# Side-chain swaps in a minibinder against a DUF86 domain-containing protein

The target is a DUF86 domain-containing protein: MRKDDRIRIRHMLDAAKEAISFIKGKKRGDLDTDRMLVLSLVKSIEIMGEAASKVTKESRDNHLEVPWLNIIGMRNRLIHVYFDIDLDRVWDTITDDLPPVIAALEKIVQKEEKPSSLE

The starting minibinder is: PSRLMREEIQAVFDFLMRIPGVPEEDARAIADALKSGKLTIMIFAQAAVVALRGKLDEARLERIAFGLAEIFSEYKQRARQ

A model of the two together, with the target as the first chain:
Amino acid sequence: MRKDDRIRIRHMLDAAKEAISFIKGKKRGDLDTDRMLVLSLVKSIEIMGEAASKVTKESRDNHLEVPWLNIIGMRNRLIHVYFDIDLDRVWDTITDDLPPVIAALEKIVQKEEKPSSLE
Amino acid sequence: PSRLMREEIQAVFDFLMRIPGVPEEDARAIADALKSGKLTIMIFAQAAVVALRGKLDEARLERIAFGLAEIFSEYKQRARQ
Repeated sequence: MRKDDRIRIRHMLDAAKEAISFIKGKKRGDLDTDRMLVLSLVKSIEIMGEAASKVTKESRDNHLEVPWLNIIGMRNRLIHVYFDIDLDRVWDTITDDLPPVIAALEKIVQKEEKPSSLE
Repeated sequence: PSRLMREEIQAVFDFLMRIPGVPEEDARAIADALKSGKLTIMIFAQAAVVALRGKLDEARLERIAFGLAEIFSEYKQRARQ
């Protein structure tokens, strides 16, 4: 895997984990009252989409367990319409979609950092 | 399945059949996968992309990924009401 692709995938993983950490202990209703939380979640999603868009097609084709197109597209849906953020979609993305994406990205990063173990 | 679930399945099938080159059997299988009730937006859309990979060009796969996400979001919001 190219060095740049590894870096982009690390950025995706870190941003996704950060989004999960921001909503820990929160409920959907908190998005209605905590603007800093909302903007932080949207920024994490933006970082993920931006990084995903820069991963080469070769690497994306080798990792079909990652929903590349929808990760890229979620940034455009959520951020393109300023001040009209779809809070239900933001909440659902973080709580429903990110955990399996994180698991997939972790496996990719682990393979690139430690391809073998001592026997 | 619920009335809303049947509507969602039909909407997915109809959407896929409007995309040139999507085999009807694949459109049916993808739409019927919603019956499990356990899919997230990205898992569902990615499974469809993988199933149609090699049969469609990248532009049509992109249309499918985004269109399925839109349909799923619409019906998820309806289910909350």

All structures and changes in binding described here come from computation, not experiment.

1. The first mutant is R53S. In helix 3 of the binder, R53 forms a salt bridge with target D61 and lies against target L64. As far as binding the target goes, the swap is predicted to be detrimental. Serine keeps no steady contact, probably because it has neither the charge to pair with D61 nor the length to reach L64. The starting design remains the running best.

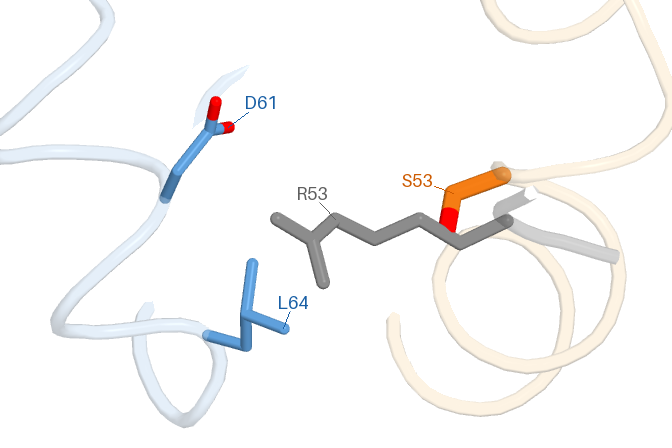
R53S beside target D61 and L64, with the old side chain gray, the new one orange and target residues blue. These views use one predicted model apiece and draw its polar contacts as dashes; a bond that most other predictions lack is treated as absent in the text.

2. V49L enlarges a helix 3 side chain that rests on target L69. If it is applied to the binder, binding is expected to go down. Leucine only grazes L69, and the salt bridge between binder E70 and target R77 disappears. The extra bulk may fit poorly and shift the binder on the target. V49 stays.

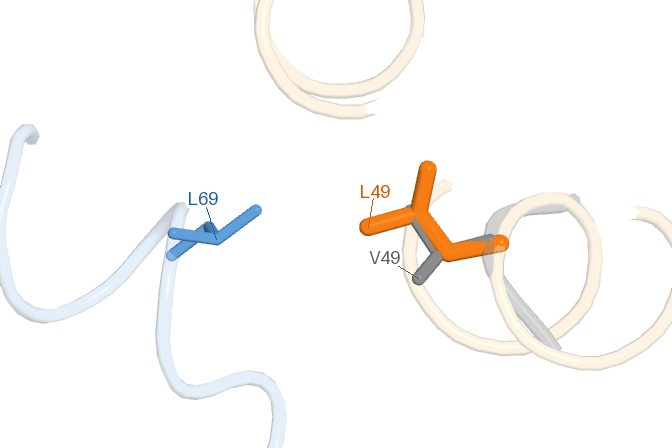
V49L beside target L69.

3. E70L puts a hydrophobic residue in helix 4, where glutamate pairs with target R77. For binding to the target, the swap is computed to be detrimental. Leucine still lies against R77 but cannot form a salt bridge, which suggests that nonpolar contact is a poor substitute for negative charge here. E70 is retained.

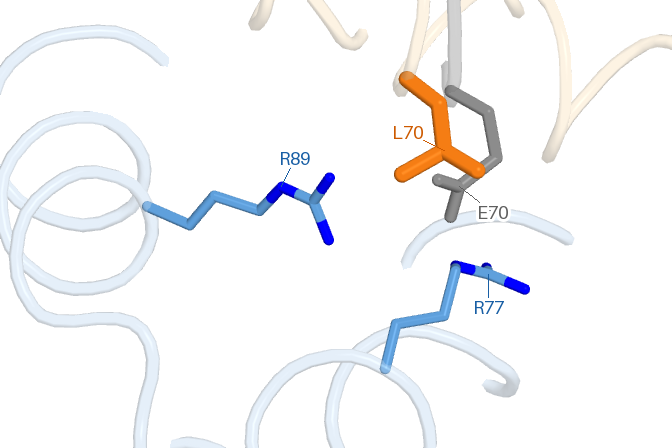
E70L with target R77 and R89.

4. F66N replaces an aromatic ring in helix 4 that covers target L69 and G73. Compared with the running best, it is predicted to enhance affinity. Asparagine makes a hydrogen bond to target R77, while binder E70 loses its salt bridge to that arginine. An amide oxygen is a good acceptor for arginine, and this spot seems to suit a small polar group better than a large ring. The F66N mutant becomes the running best.

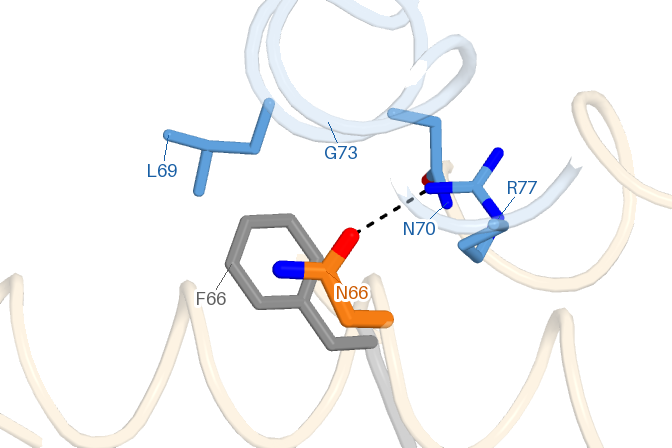
F66N among target L69, N70, G73 and R77.

5. E70D shortens the binder's glutamate, which now leans on target R77 and forms a salt bridge with target R89. As far as predicted binding goes, the swap is about neutral. Aspartate gives up the contact with R77 but keeps the bridge to R89. Together with E70L, this suggests that charge matters more than length at this position. The running best keeps E70.

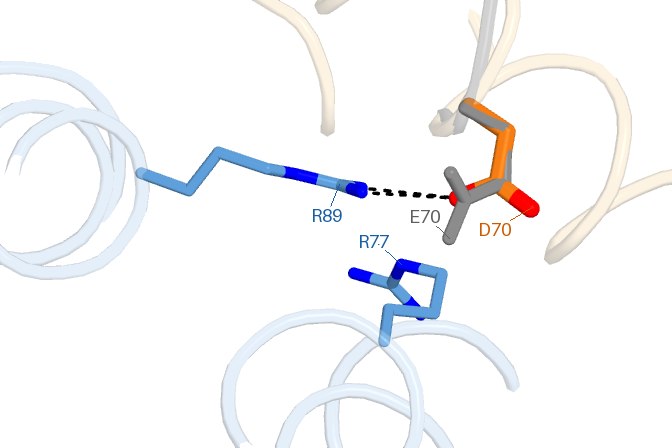
E70D with target R77 and R89.

6. R80Y changes the arginine near the end of helix 4 that pairs with target D92. With this swap applied, modelled binding goes down. Tyrosine finds no lasting partner on the target. A neutral ring presumably cannot replace a long, positive side chain beside an acidic surface, and R80 stays.

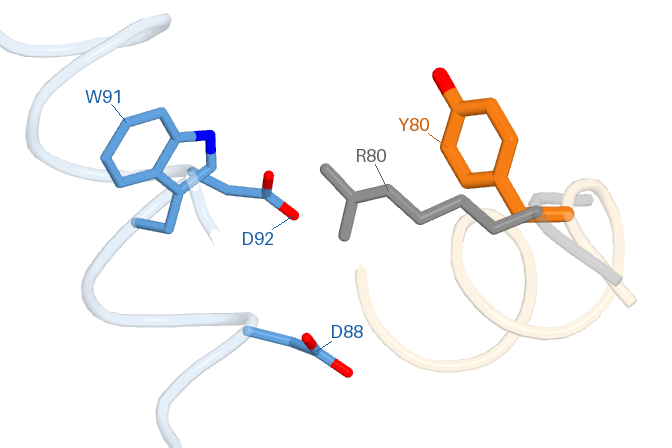
R80Y near target D88, W91 and D92.

7. R80E reverses the charge of that same partner of target D92. For binding to the target, it is predicted to be strongly detrimental. The mutant cannot be placed reliably on the target, so its contacts are unknown. A likely reason is that glutamate both removes the salt bridge and repels target D92 and nearby D88, which would explain why it fares worse than tyrosine. The swap is dropped.

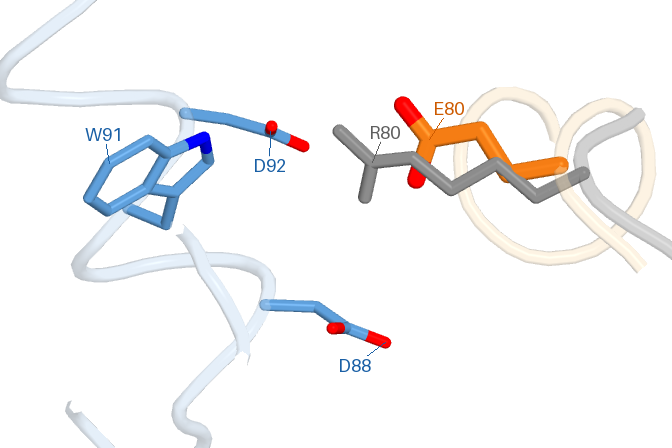
R80E laid onto the earlier design's pose, with target D88, W91 and D92.

8. L61V alters a helix 4 leucine that only brushes target L69. Compared with the running best, it is predicted to reduce affinity sharply. Valine brushes L69 too, so the contacts do not explain the loss. The shorter, beta-branched side chain may support the helix or the binder's internal packing less well. L61 stays.

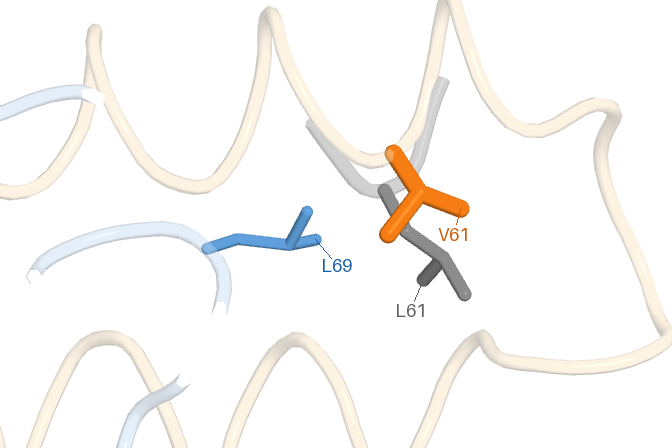
L61V beside target L69.

9. M42I changes a helix 3 methionine that nestles among target P67, N70, I71, M74 and D97 and makes a backbone hydrogen bond to D97. As far as binding goes, the computed effect is detrimental. Isoleucine keeps most of these neighbours but loses I71 and the hydrogen bond. Being shorter and branched near the backbone, it probably reaches less deeply into this pocket. The running best is unchanged.

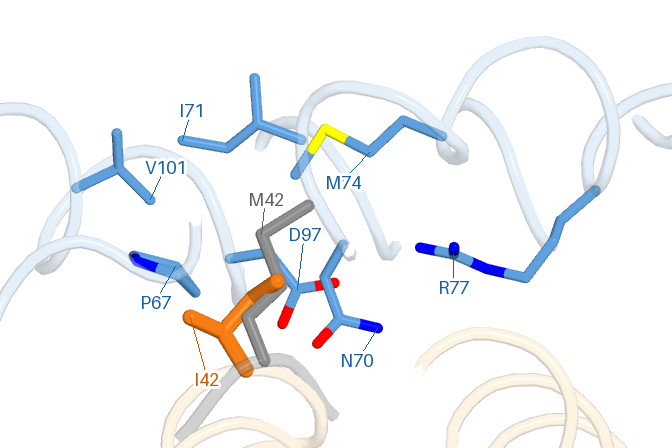
M42I among target P67, N70, I71, M74, R77, D97 and V101.

10. E62N removes the charge from a helix 4 residue in marginal contact with target L69. If it is applied, binding is expected to stay roughly flat. Asparagine makes the same faint contact, so the negative charge appears to be dispensable here. The swap is not carried forward.

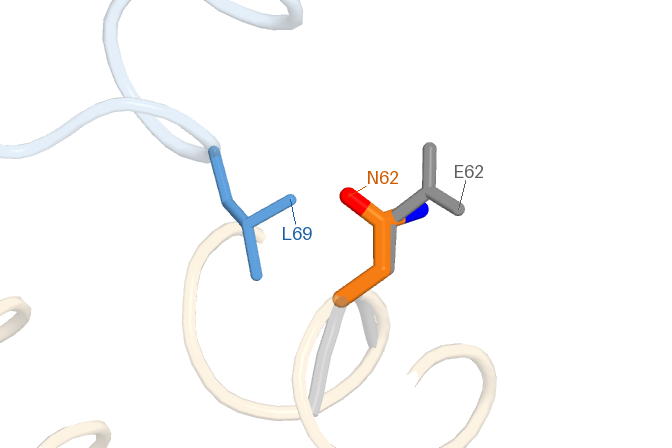
E62N beside target L69.

11. R53S is now made in the design carrying F66N. Here binder R53 pairs with target D61 and lies on L64, but also sits close to the target's positive K57. For binding to the target, the swap is predicted to be highly detrimental. Serine again has no stable contact. Any relief from repulsion by K57 seems to be far outweighed by the lost salt bridge and packing, and R53 stays.

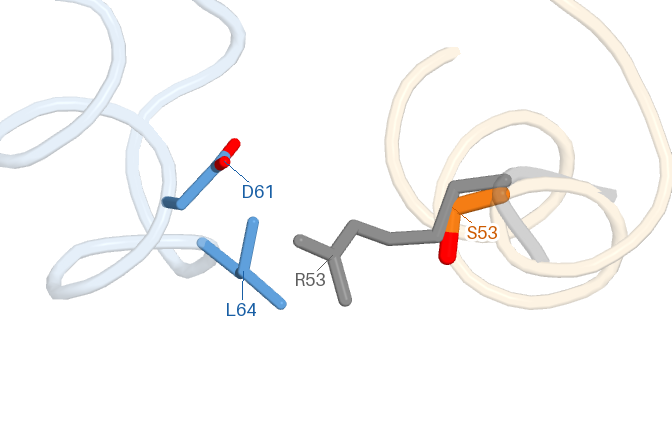
R53S with target D61 and L64.

12. L61Y puts an aromatic ring in place of the binder leucine at the edge of target L69. Compared with the running best, it is predicted to reduce affinity greatly. Tyrosine still hardly meets L69, and binder M42 loses its contact with target I71. Since both a smaller and a larger residue fare badly, leucine's shape may matter for holding the binder's helices in position. L61 is retained.

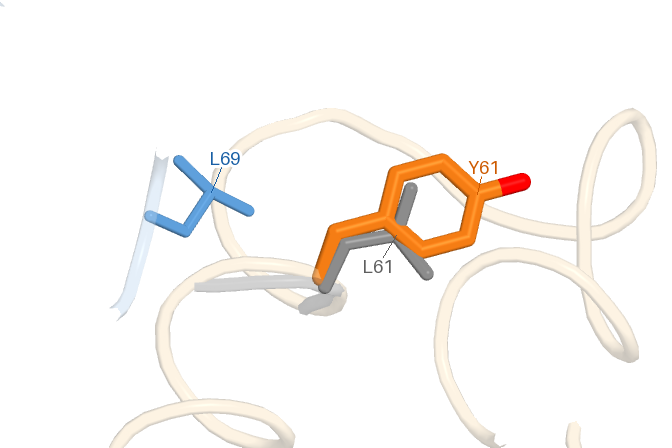
L61Y beside target L69.

13. E62D keeps the charge but shortens the binder glutamate that skims target L69. As far as binding the target goes, it is computed to be very detrimental, and no dependable bound structure emerges. The original contact offers no explanation. Length alone is unlikely to be the cause, because the similarly sized asparagine is tolerated. A charge held close to the backbone may disturb helix 4. E62 stays.

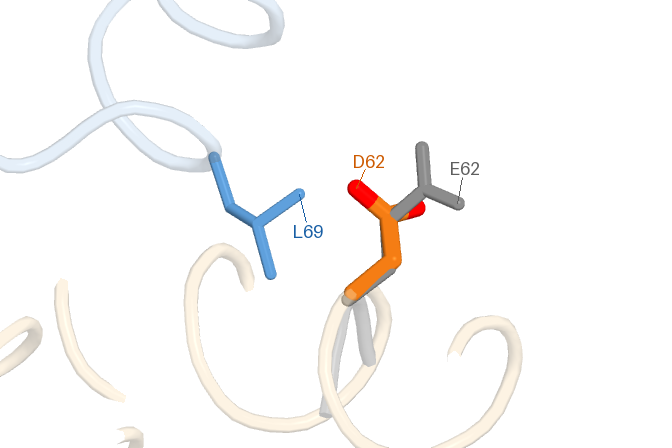
E62D beside target L69.

14. K76Y replaces a helix 4 lysine that lies along target D92 and forms salt bridges with both D92 and D96. If the binder takes this swap, binding is expected to fall steeply. How the mutant would sit on the target is uncertain. As with R80, the likely cost is the removal of a positive charge facing the target's aspartates. K76 is kept.

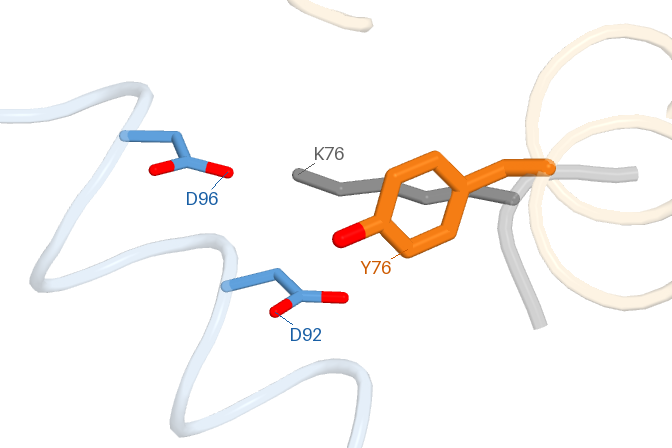
K76Y with target D92 and D96.

15. N66E puts an acid where the binder's asparagine makes a hydrogen bond to target R77. For binding to the target, the predicted effect is severely detrimental. A salt bridge might seem likely, but glutamate makes only glancing contact with target N70 and R77. Its longer side chain may be unable to adopt the geometry that asparagine does: opposite charges nearby do not guarantee a pair. N66 stays.

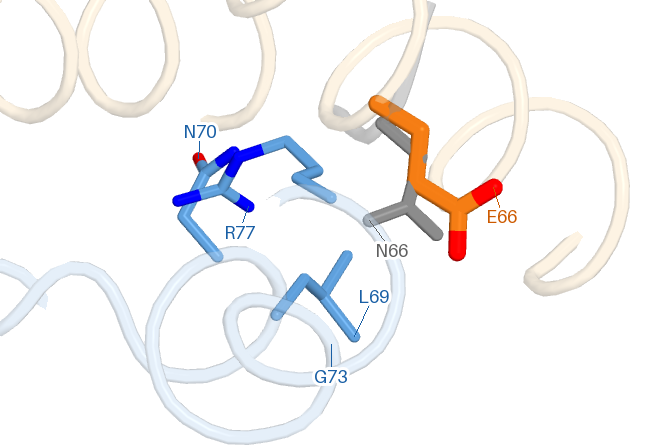
N66E among target L69, N70, G73 and R77.

16. F72L trims a helix 4 phenylalanine that has no consistent contact with the target. Compared with the running best, it is predicted to enhance affinity. Leucine does not engage the target either. Elsewhere, binder N66 settles against target R77, while binder M42 loses target I71 and binder K76 loses its salt bridge to target D92. These mixed changes do not clearly explain the gain, which may come from repacking within the binder. The running best is now F66N+F72L.

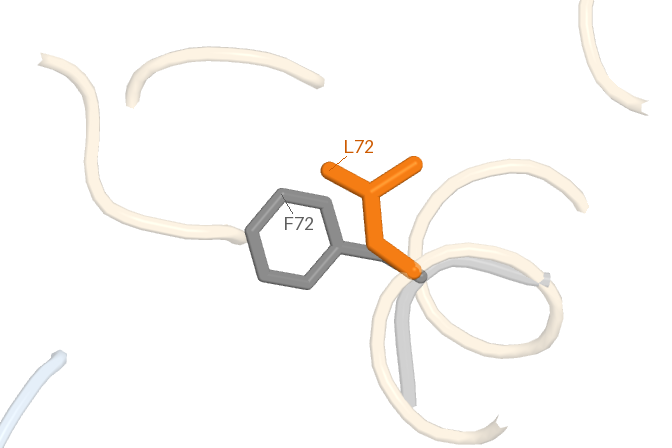
F72L, with no target residue close enough to be drawn.

17. E58P introduces proline into helix 4, at a glutamate that lightly touches target K57, R60 and L69. As far as modelled binding goes, the swap is strongly detrimental, and the mutant has no trustworthy placement on the target. With so little direct contact at stake, the backbone is a plausible cause. Proline lacks an amide hydrogen and restricts the chain, so it may distort this part of the helix. E58 is retained.

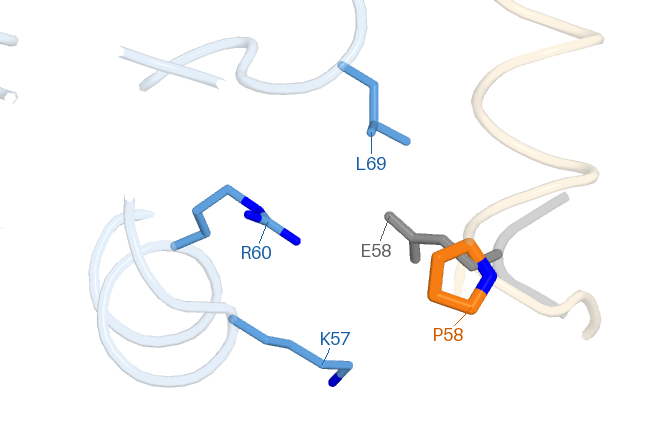
E58P near target K57, R60 and L69.

18. M42W places the largest side chain where the binder's methionine now touches target P67, N70, M74 and D97, with a backbone hydrogen bond to D97. If it is applied, binding is predicted to go up. Tryptophan keeps all of these and adds target I71, T93, L98 and V101. Binder V49 regains target L69 and binder E70 again pairs with target R77, while binder T40 loses its hydrogen bond to D97 and binder N66 loses its contacts with R77. The broad ring probably fills the largely hydrophobic pocket well enough to outweigh those losses. M42W joins the running best.

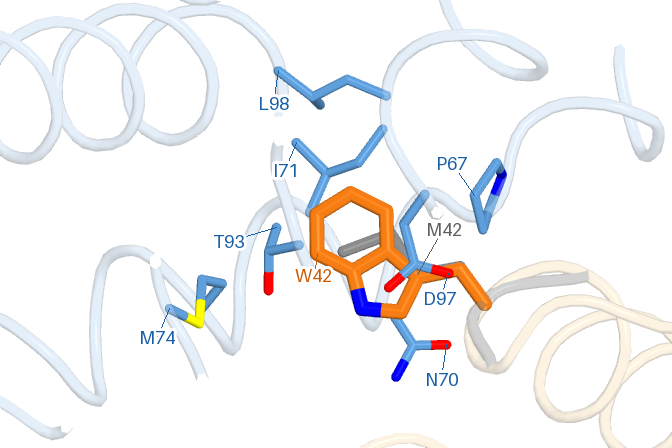
M42W among target P67, N70, I71, M74, T93, D97 and L98.

19. E62D is made in the M42W+F66N+F72L design, where binder E62 still only skims target L69. For binding to the target, it is again predicted to be very detrimental, with no reliable bound arrangement. The contacts leave this unexplained, but the repeat suggests a problem with aspartate at this position that the better-filled pocket cannot offset. The swap is dropped.

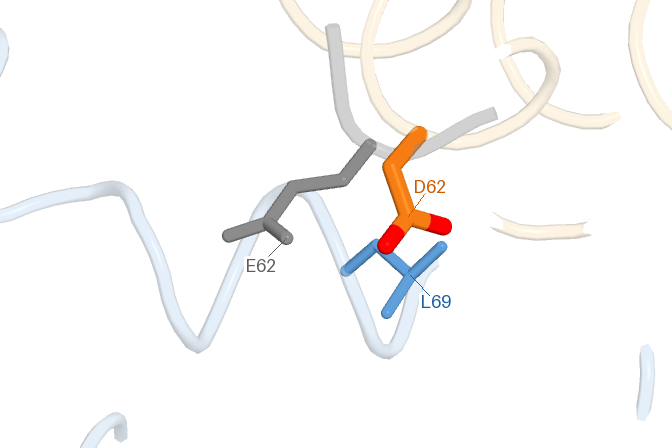
E62D with target L69.

The best design overall is M42W+F66N+F72L, which has a confidently modelled interface and is predicted to bind far better than the start: PSRLMREEIQAVFDFLMRIPGVPEEDARAIADALKSGKLTIWIFAQAAVVALRGKLDEARLERIANGLAEILSEYKQRARQ

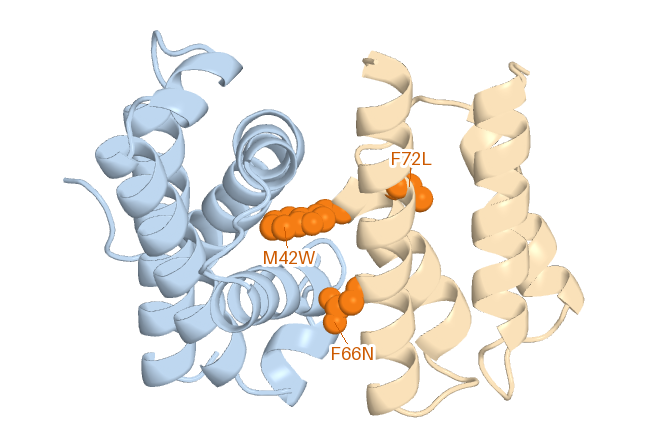
The final complex, with the target pale blue, the binder pale orange and the side chains that differ from the start as orange spheres.

Against this target, the predictions favor a large hydrophobic anchor flanked by matched charges. On binder helix 3, position 42 does best with tryptophan, which spans the pocket lined by target P67, I71, M74, L98 and V101, while isoleucine does worse than methionine. Position 49 prefers valine to leucine against target L69, and position 53 favors arginine, reaching target D61 and L64. Binder Q46 also makes hydrogen bonds to the target backbone, though no swap tests it.

On helix 4, the predictions favor an acid at position 70, facing target R77 and R89, and positive residues at 76 and 80, facing target D96 and D92. Position 66 does better with asparagine than with phenylalanine or glutamate, although its hydrogen bond is absent from the final model.

Binder positions with little or no target contact also count: leucine is favored at 61 and 72, and either glutamate or asparagine serves at 62. The predictions argue against aspartate at 62, proline at 58, and removing the charges at 53, 70, 76 and 80.